# Designing a nanobody against a PilZ domain-containing protein

The target is a PilZ domain-containing protein, and the sequence used here may represent just one of its domains. The binding site combines a patch of beta strands with neighboring loops and short helical stretches.

Target sequence: MYDREQRFKMEDTMNAARIEYTEKGVMNAASRRCDIVRISMSSATLAILTQFNLPKQFYLDIPDARITKVGCLLMKVNVNNTIEVRFLRLLTQKELNKIFVYSTHPAHRDYVLDIRA

The binder is a nanobody (VHH) of 120 residues, starting from this sequence: QVQLVESGGGMVQPGGSLRLSCAASGFTFSDSSMSWVRRAPGKGPEWVSSILSLGNVALYADSVKGRFTISRDNAKNTLYLQMNSLKPEDTALYYCAKHSVIGGKKRIDWGQGTQVTVSS

Structure prediction before any mutation:
């Protein structure tokens, strides 16, 4: 249901996430940590440690936006330990805003040096 | 509760080196991106560096690129900043920072900071 010709704005970000998939020949789900380095309503660039045994379809959890199991299609593996994915549903603007609120990327941070009580 | 404790600051001459540490507790450190932020005398906060949760991707402010290296040890819940080739303009209170959302509003959790003073 994705329009490949629609291009949503890709934003730089820095958020933790998790890749979830079922390993071939195993009943148990598998999970890997990853980081989101760019994201739009339709796609993301994820930083990973290794592509070994990563399937071409998997789920992504984005705790900062309370997203569980958004479907992803692996589109490209880059040489710098990042991958390009397309979401199998669009993220909402509310979900994107949540991601940016938690982002440690300088483009999304409000620096208020409040002293915690 | 998020707790962040910075250490490793001190006085050094220009060209010197320091390694800052930040002990983190009260959250799942390995699931969080982390930052170093500094506040120089008479100035507002300045972002220095951020590192993603896996530790293999980092960003730096232009003013520190090539001189500072951020790293993390997720087994020890510790964030580091290796500062080399220090300059007087690096003099500041350095904070370890984690972004949070409380009551629907952004906030940054900080420690008390550790002072770095670079002077001849």
């Amino acid at each position: 249901m994705y329009d490949r010709e629609q291009r949503f704005k890709m934003e730089d970000t820095m958020n933790a996430a998790r890749i979830e998939y079922t390993e071939k020949g195993v009943m148990n789900a598998a999970s890997r940590r990853c980081d989101i380095v760019r994201i739009s309503m339709s796609s993301a660039t994820l930083a990973i440690l290794t592509q070994f045994n990563l399937p071409k379809q998997f789920y992504l959890d984005i705790p900062d936006a309370r997203i569980t199991k958004v479907g992803c299609l692996l589109m490209k593996v880059n040489v710098n330990n990042t991958i390009e994915v397309r979401f199998l549903r669009l993220l909402t603007q509310k979900e994107l805003n949540k991601i940016f609120v938690y982002s440690t990327h300088p483009a999304h941070r409000d620096y208020v040096l409040d002293i915690r009580a | 509760q998020v707790q962040l404790v910075e250490s490793g600051g001190g006085m050094v001459q220009p060209g010197g080196s320091l390694r800052l540490s930040c002990a983190a507790s009260g959250f799942t450190f390995s699931d969080s991106s982390m930052s170093w932020v500094r506040r120089a005398p008479g100035k507002g906060p300045e972002w220095v560096s951020s590192i993603l949760s896996l530790g293999n991707v980092a960003l730096y402010a232009d003013s520190v690129k090539g001189r500072f290296t951020i790293s993390r040890d997720n087994a020890k819940n510790t964030l580091y900043l290796q500062m080399n080739s220090l300059k007087p303009e690096d003099t500041a209170l350095y904070y370890c920072a984690k972004h949070s959302v409380i009551g629907g509003k952004k906030r940054i959790d900080w420690g008390q900071g550790t002072q770095v003073t670079v002077s001849s």

Residues are numbered sequentially along each chain, not by an antibody scheme. All structures and changes in binding described here are computed predictions, not measurements. Each step mutates the running best, initially the starting design, and is compared with it.

## Step 1

What happens with Ser53Gly, in the binder's CDR2 loop?

Result: The modelled interaction gets much weaker, and the starting design stays. Ser53 hydrogen-bonds to target Asp35 through both side chain and backbone. Glycine removes the hydroxyl and may loosen the loop, but the mutant has no reliable docked structure to confirm this.

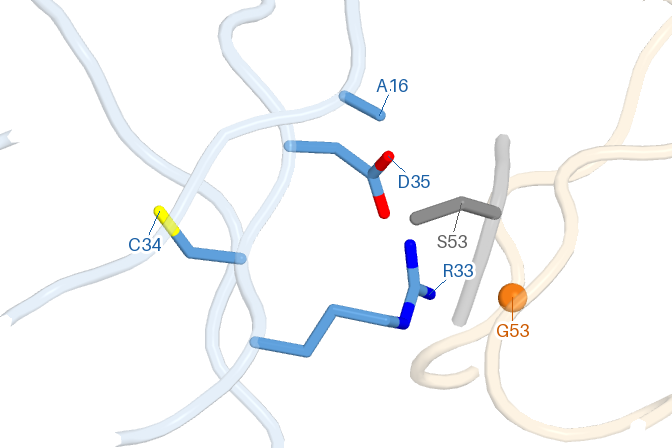
Ser53Gly is shown with the old side chain in gray, the new residue in orange, and target Ala16, Arg33, Cys34 and Asp35 in blue. In every panel, a dashed line is a polar contact in that particular model; the text goes by what most predictions agree on, which may be fewer bonds.

## Step 2

How does Leu59Ile, also in CDR2, fare?

Result: The modelled interaction is essentially unchanged, and the mutation is not kept. Isoleucine retains leucine's packing against target Met14 and His105 and adds target Pro106, without evident benefit.

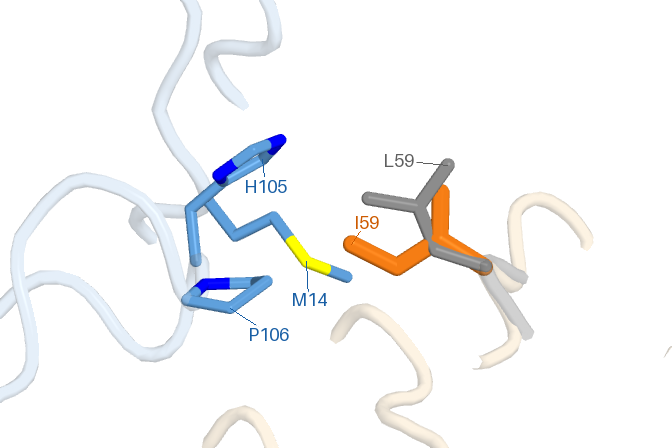
Leu59Ile appears with target Met14, His105 and Pro106.

## Step 3

What does Ser53Ala do in CDR2?

Result: It makes the modelled interaction far weaker and is discarded. Like glycine, alanine lacks the hydroxyl that bonds to target Asp35, and the binder cannot be placed with confidence. That hydroxyl seems to matter in the starting design.

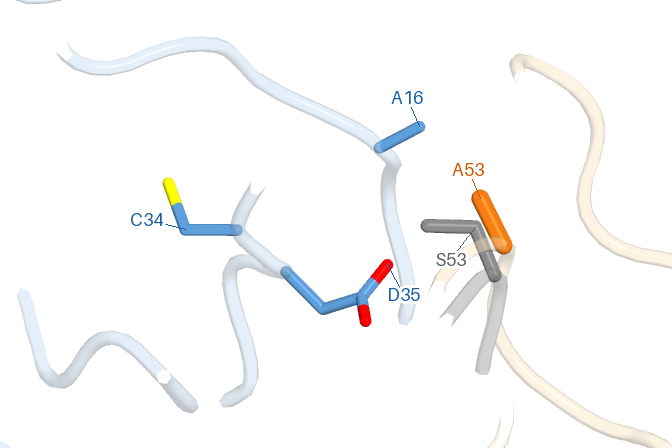
Ser53Ala appears with target Ala16, Cys34 and Asp35.

## Step 4

What follows from Val101Ile in the binder's CDR3?

Result: The modelled interaction weakens sharply, so valine stays. It rests against target Tyr102. Isoleucine is only one carbon larger, yet gives no dependable binding pose, so contacts cannot explain the loss.

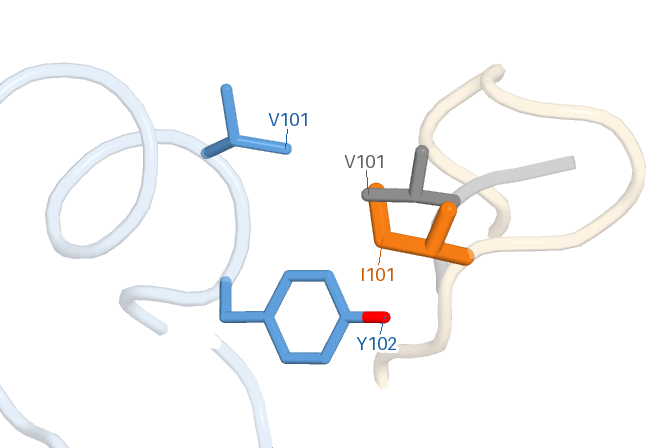
Binder Val101Ile appears with the target's Val101 and Tyr102.

## Step 5

How does the design respond to Leu54Val in CDR2?

Result: The modelled interaction gets much weaker, and the mutation is dropped. Leu54 lies against target Arg33, Cys34, Ile48 and Leu49, while its backbone bonds to target Asp35. The valine variant has no trustworthy pose, leaving the cause unclear.

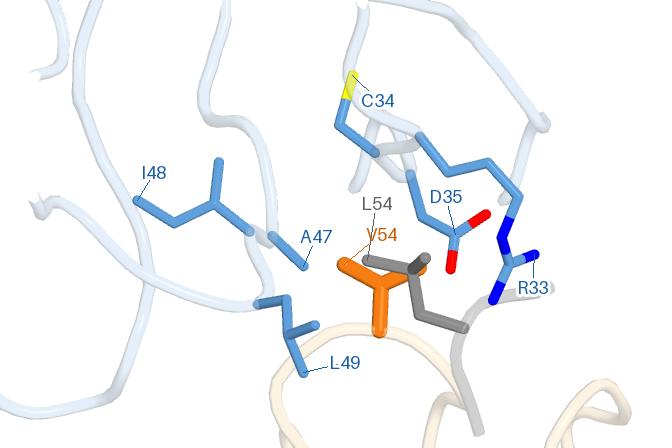
Leu54Val appears with target Arg33, Cys34, Asp35, Ala47, Ile48 and Leu49.

## Step 6

What about Ser33His/Leu54Val, spanning CDR1 and CDR2?

Result: The modelled interaction gets stronger, and this becomes the running best. Ser33 touches only target Thr104, whereas histidine packs against target Met14, Asn15 and Asp35 and hydrogen-bonds to Asp35 and Thr104. Val54 keeps leucine's partners and adds packing with target Asp35 and Ala47. Elsewhere, binder Gly104 gains a backbone bond to target Tyr102, while binder Asp31 loses its salt bridge to target Arg18.

Since Leu54Val alone is harmful, histidine makes the difference here, probably because its ring fills space while bridging two polar partners.

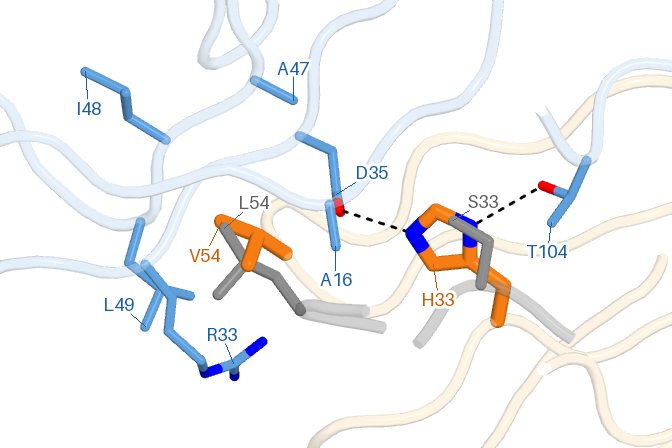
Ser33His/Leu54Val appears with target Arg33, Asp35, Ala47, Ile48, Leu49 and Thr104.

## Step 7

What is the effect of His33Gly/Val54Leu/Val101Ile, one mutation in each CDR?

Result: The modelled interaction weakens, and none is kept. Gly33 only grazes target Thr104, giving up histidine's hydrogen bonds. Leu54 loses target Ala47, and Ile101 loses the contact that valine now makes with target Asp64. Removing histidine is a plausible cause, though it is not isolated.

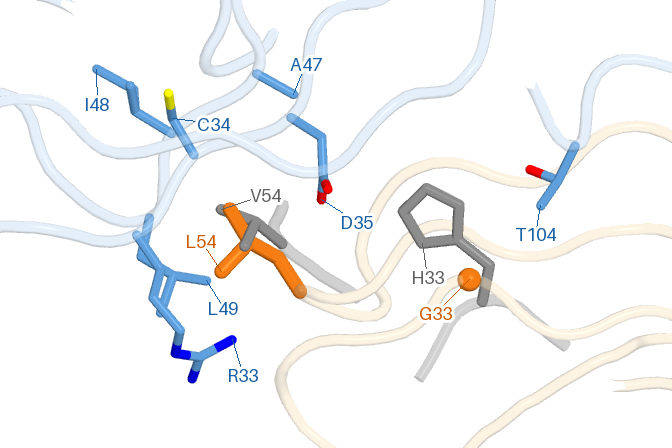
His33Gly/Val54Leu appears with target Arg33, Asp35, Ala47, Ile48, Leu49 and Thr104.

## Step 8

What does Leu52Tyr do in CDR2?

Result: It strengthens the modelled interaction and joins the running best. Tyrosine preserves packing with target Met14, Asp35 and Val37 and adds a hydrogen bond to the backbone of target Thr13. A broad ring with a polar tip seems to suit this partly nonpolar surface. Binder Lys106 also gains a bond to the backbone of target Ser103.

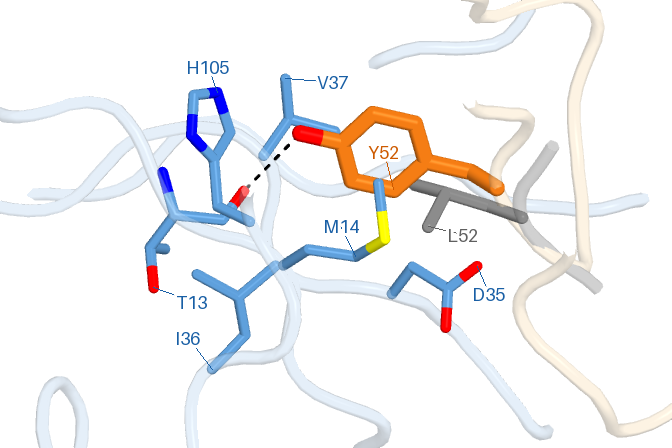
Leu52Tyr appears with target Thr13, Met14, Asp35 and Val37.

## Step 9

How does Ser50Gly/Val101Ser, in CDR2 and CDR3, fare?

Result: The modelled interaction gets weaker, so the pair is dropped. Gly50 loses serine's faint contacts with target Met14 and Pro106. Ser101 still meets target Tyr102 but no longer reaches target Asp64. Both side chains shrink, and lost packing at either could be responsible.

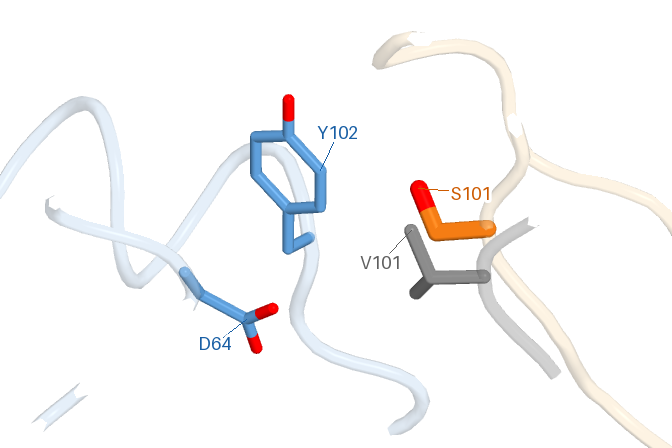
Binder Val101Ser appears with target Asp64 and Tyr102.

## Step 10

What happens with Ile108Val in CDR3?

Result: The modelled interaction holds about level, and isoleucine stays. Ile108 has no persistent target contact in the running best, and valine merely brushes target Asp114, so trimming one carbon probably changes little.

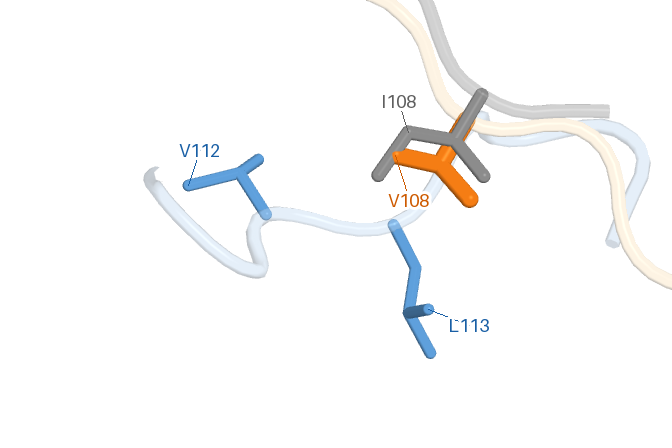
Ile108Val appears with target Val112 and Leu113.

## Step 11

What comes of Val54Ile/Val101Asp/Lys105Ile, in CDR2 and CDR3?

Result: The modelled interaction weakens, and the running best stands. Ile54 trades packing on target Asp35 for target Arg33, and Ile105 loses lysine's glancing contact with target Tyr102. Asp101 keeps target Tyr102 but loses target Asp64. Repulsion between the two aspartates is possible, but the three effects cannot be separated.

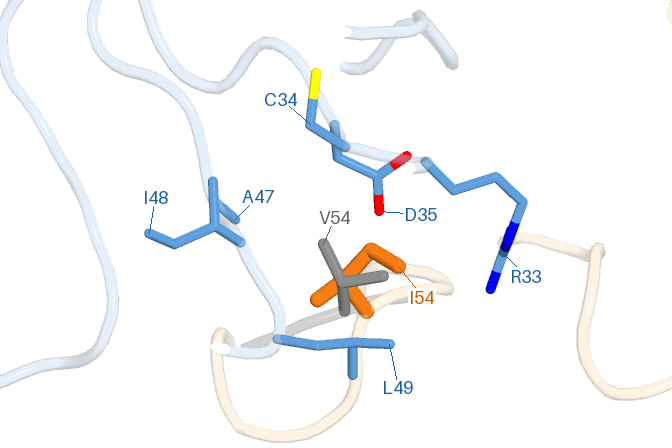
Val54Ile appears with target Arg33, Cys34, Asp35, Ala47, Ile48 and Leu49.

## Step 12

How does the design respond to Tyr52Met in CDR2?

Result: The modelled interaction gets weaker, so tyrosine stays. Methionine still covers target Met14, Asp35 and Val37, but the bond to target Thr13 is gone. Like leucine, it lacks both ring and hydroxyl, suggesting that hydrophobic bulk alone does not match tyrosine.

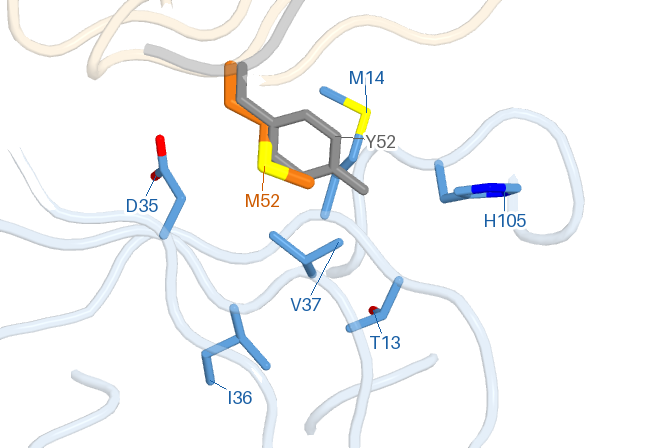
Tyr52Met appears with target Thr13, Met14, Asp35 and Val37.

## Step 13

What is the effect of Ser53Ala/Asn56Gly/Val101Ile, in CDR2 and CDR3?

Result: The modelled interaction gets stronger, and all three enter the running best. Ala53 gives up side-chain bonds to target Arg33 and Asp35 but keeps its backbone bond to Asp35. Gly56 loses a marginal contact with target Asn80, while neighboring binder Gly55 gains a backbone bond to target Asn81. Ile101, like valine, touches target Asp64 and Tyr102.

Glycine may let the CDR2 turn settle differently, but no single mutation can be credited. Ser53Ala and Val101Ile each harm the starting design, so their effects appear to depend on the surrounding sequence.

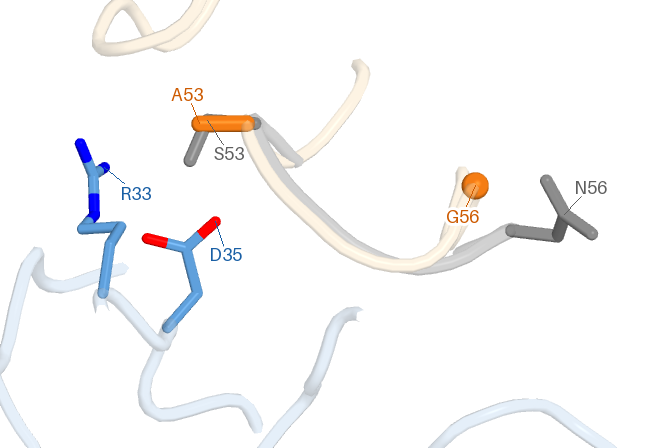
Ser53Ala/Asn56Gly appears with target Arg33 and Asp35.

## Step 14

What follows from Ser30Glu/Asp31Trp/Ile101Tyr, in CDR1 and CDR3?

Result: The modelled interaction weakens, and the set is discarded. Binder position 30 makes no lasting contact either way. Trp31 keeps a backbone bond to target Arg33 but forfeits aspartate's salt bridge to it. Tyr101 bonds to the backbone of target Val101 and Tyr102 but loses target Asp64, and binder Gly104 loses its bond to target Tyr102. These losses may outweigh the new bonds.

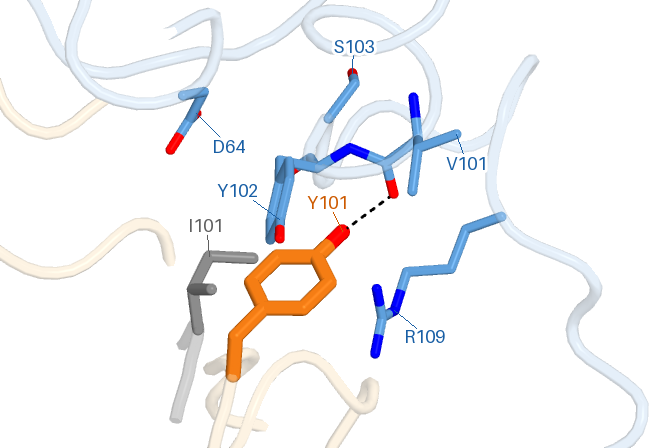
Ile101Tyr appears with target Asp64, Val101 and Tyr102.

## Step 15

How does Tyr52Leu/Lys106Leu, in CDR2 and CDR3, fare?

Result: The modelled interaction becomes far weaker, and neither is kept. Leu52 loses target Thr13 and Val37. Lys106, despite lying near the positive target Arg109, hydrogen-bonds to the backbone of target Val101, Ser103 and His108. Leucine has no amino group to offer these carbonyls and only leans on target Arg109. Both mutations probably contribute.

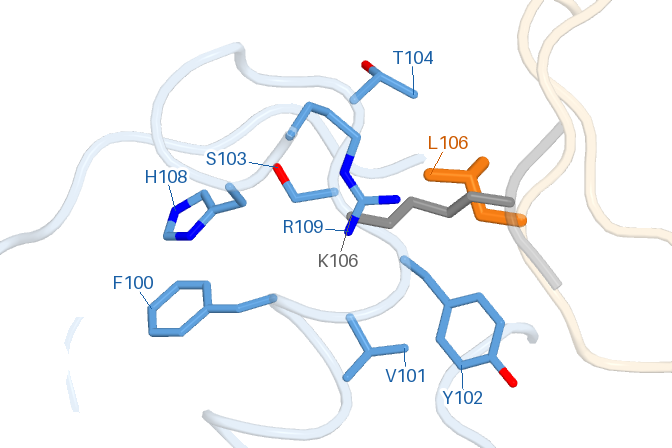
Lys106Leu appears with target Val101, Tyr102, Ser103, His108 and Arg109.

## Step 16

What happens with His33Gly/Tyr52Leu, in CDR1 and CDR2?

Result: The modelled interaction gets much weaker, leaving the running best in place. No credible pose emerges. Both original rings pack against target Met14 and Asp35, and between them they bond to target Thr13, Asp35 and Thr104, so removing both probably dismantles a shared anchor.

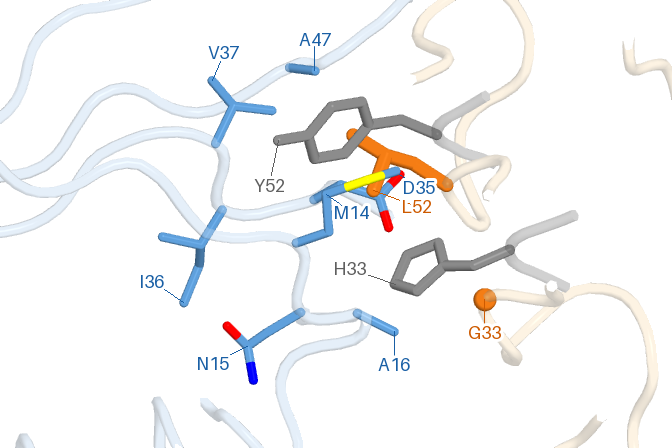
His33Gly/Tyr52Leu appears with target Met14, Asn15, Asp35 and Val37.

## Step 17

What does Tyr52Phe/Gly104Trp do, in CDR2 and CDR3?

Result: The modelled interaction stays about the same, and the pair is not adopted. Phe52 retains tyrosine's packing but loses the bond to target Thr13. Trp104 keeps its backbone bond to target Tyr102 and adds packing with target Asp64, Arg66 and Tyr102. Either the ring supplies most of tyrosine's value, or tryptophan offsets the missing bond.

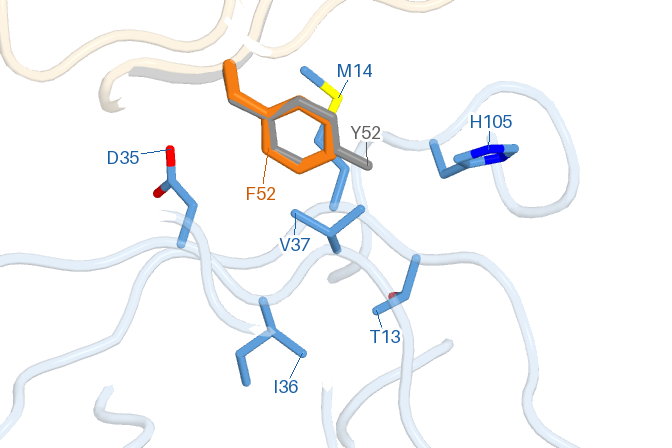
Tyr52Phe appears with target Thr13, Met14, Asp35 and Val37.

## What this target wants from a binder

The overall best design comes from step 13. It carries Ser33His/Leu52Tyr/Ser53Ala/Leu54Val/Asn56Gly/Val101Ile, and its modelled interaction is far stronger than that of the starting design.

Final sequence: QVQLVESGGGMVQPGGSLRLSCAASGFTFSDSHMSWVRRAPGKGPEWVSSIYAVGGVALYADSVKGRFTISRDNAKNTLYLQMNSLKPEDTALYYCAKHSIIGGKKRIDWGQGTQVTVSS

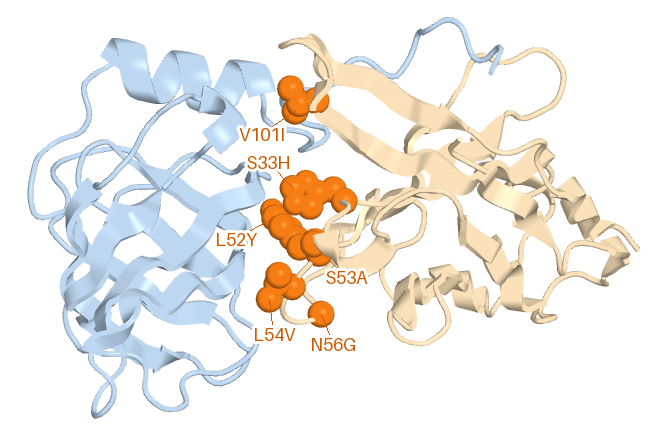
The final complex shows the target in pale blue and the binder in pale orange, with side chains that differ from the start as orange spheres.

The predictions most clearly favor two rings around target Met14 and Asp35. One is histidine at binder position 33, bridging target Asp35 and Thr104. The other is an aromatic residue at binder position 52, where tyrosine also reaches target Thr13. Beside them, the backbone of binder residues 53 and 54 bonds to target Asp35, and the hydrophobic Val54 covers target Ala47, Ile48 and Leu49.

With less certainty, because the evidence comes from combined mutations, the predictions favor valine or isoleucine at binder position 101 against target Asp64 and Tyr102. They likewise favor binder Lys106 for the target's backbone carbonyls and binder Asp31 opposite target Arg33. Framework residues Val37 and Trp47 cover target Tyr111, though no step tests them.

The predictions disfavor designs with glycine at binder position 33, a nonaromatic residue at 52, serine, aspartate or tyrosine at 101, or leucine at 106. They also argue against judging a mutation in only one setting: Ser53Ala, Leu54Val and Val101Ile each greatly weaken the modelled interaction of the starting design, yet all three are present in the best one.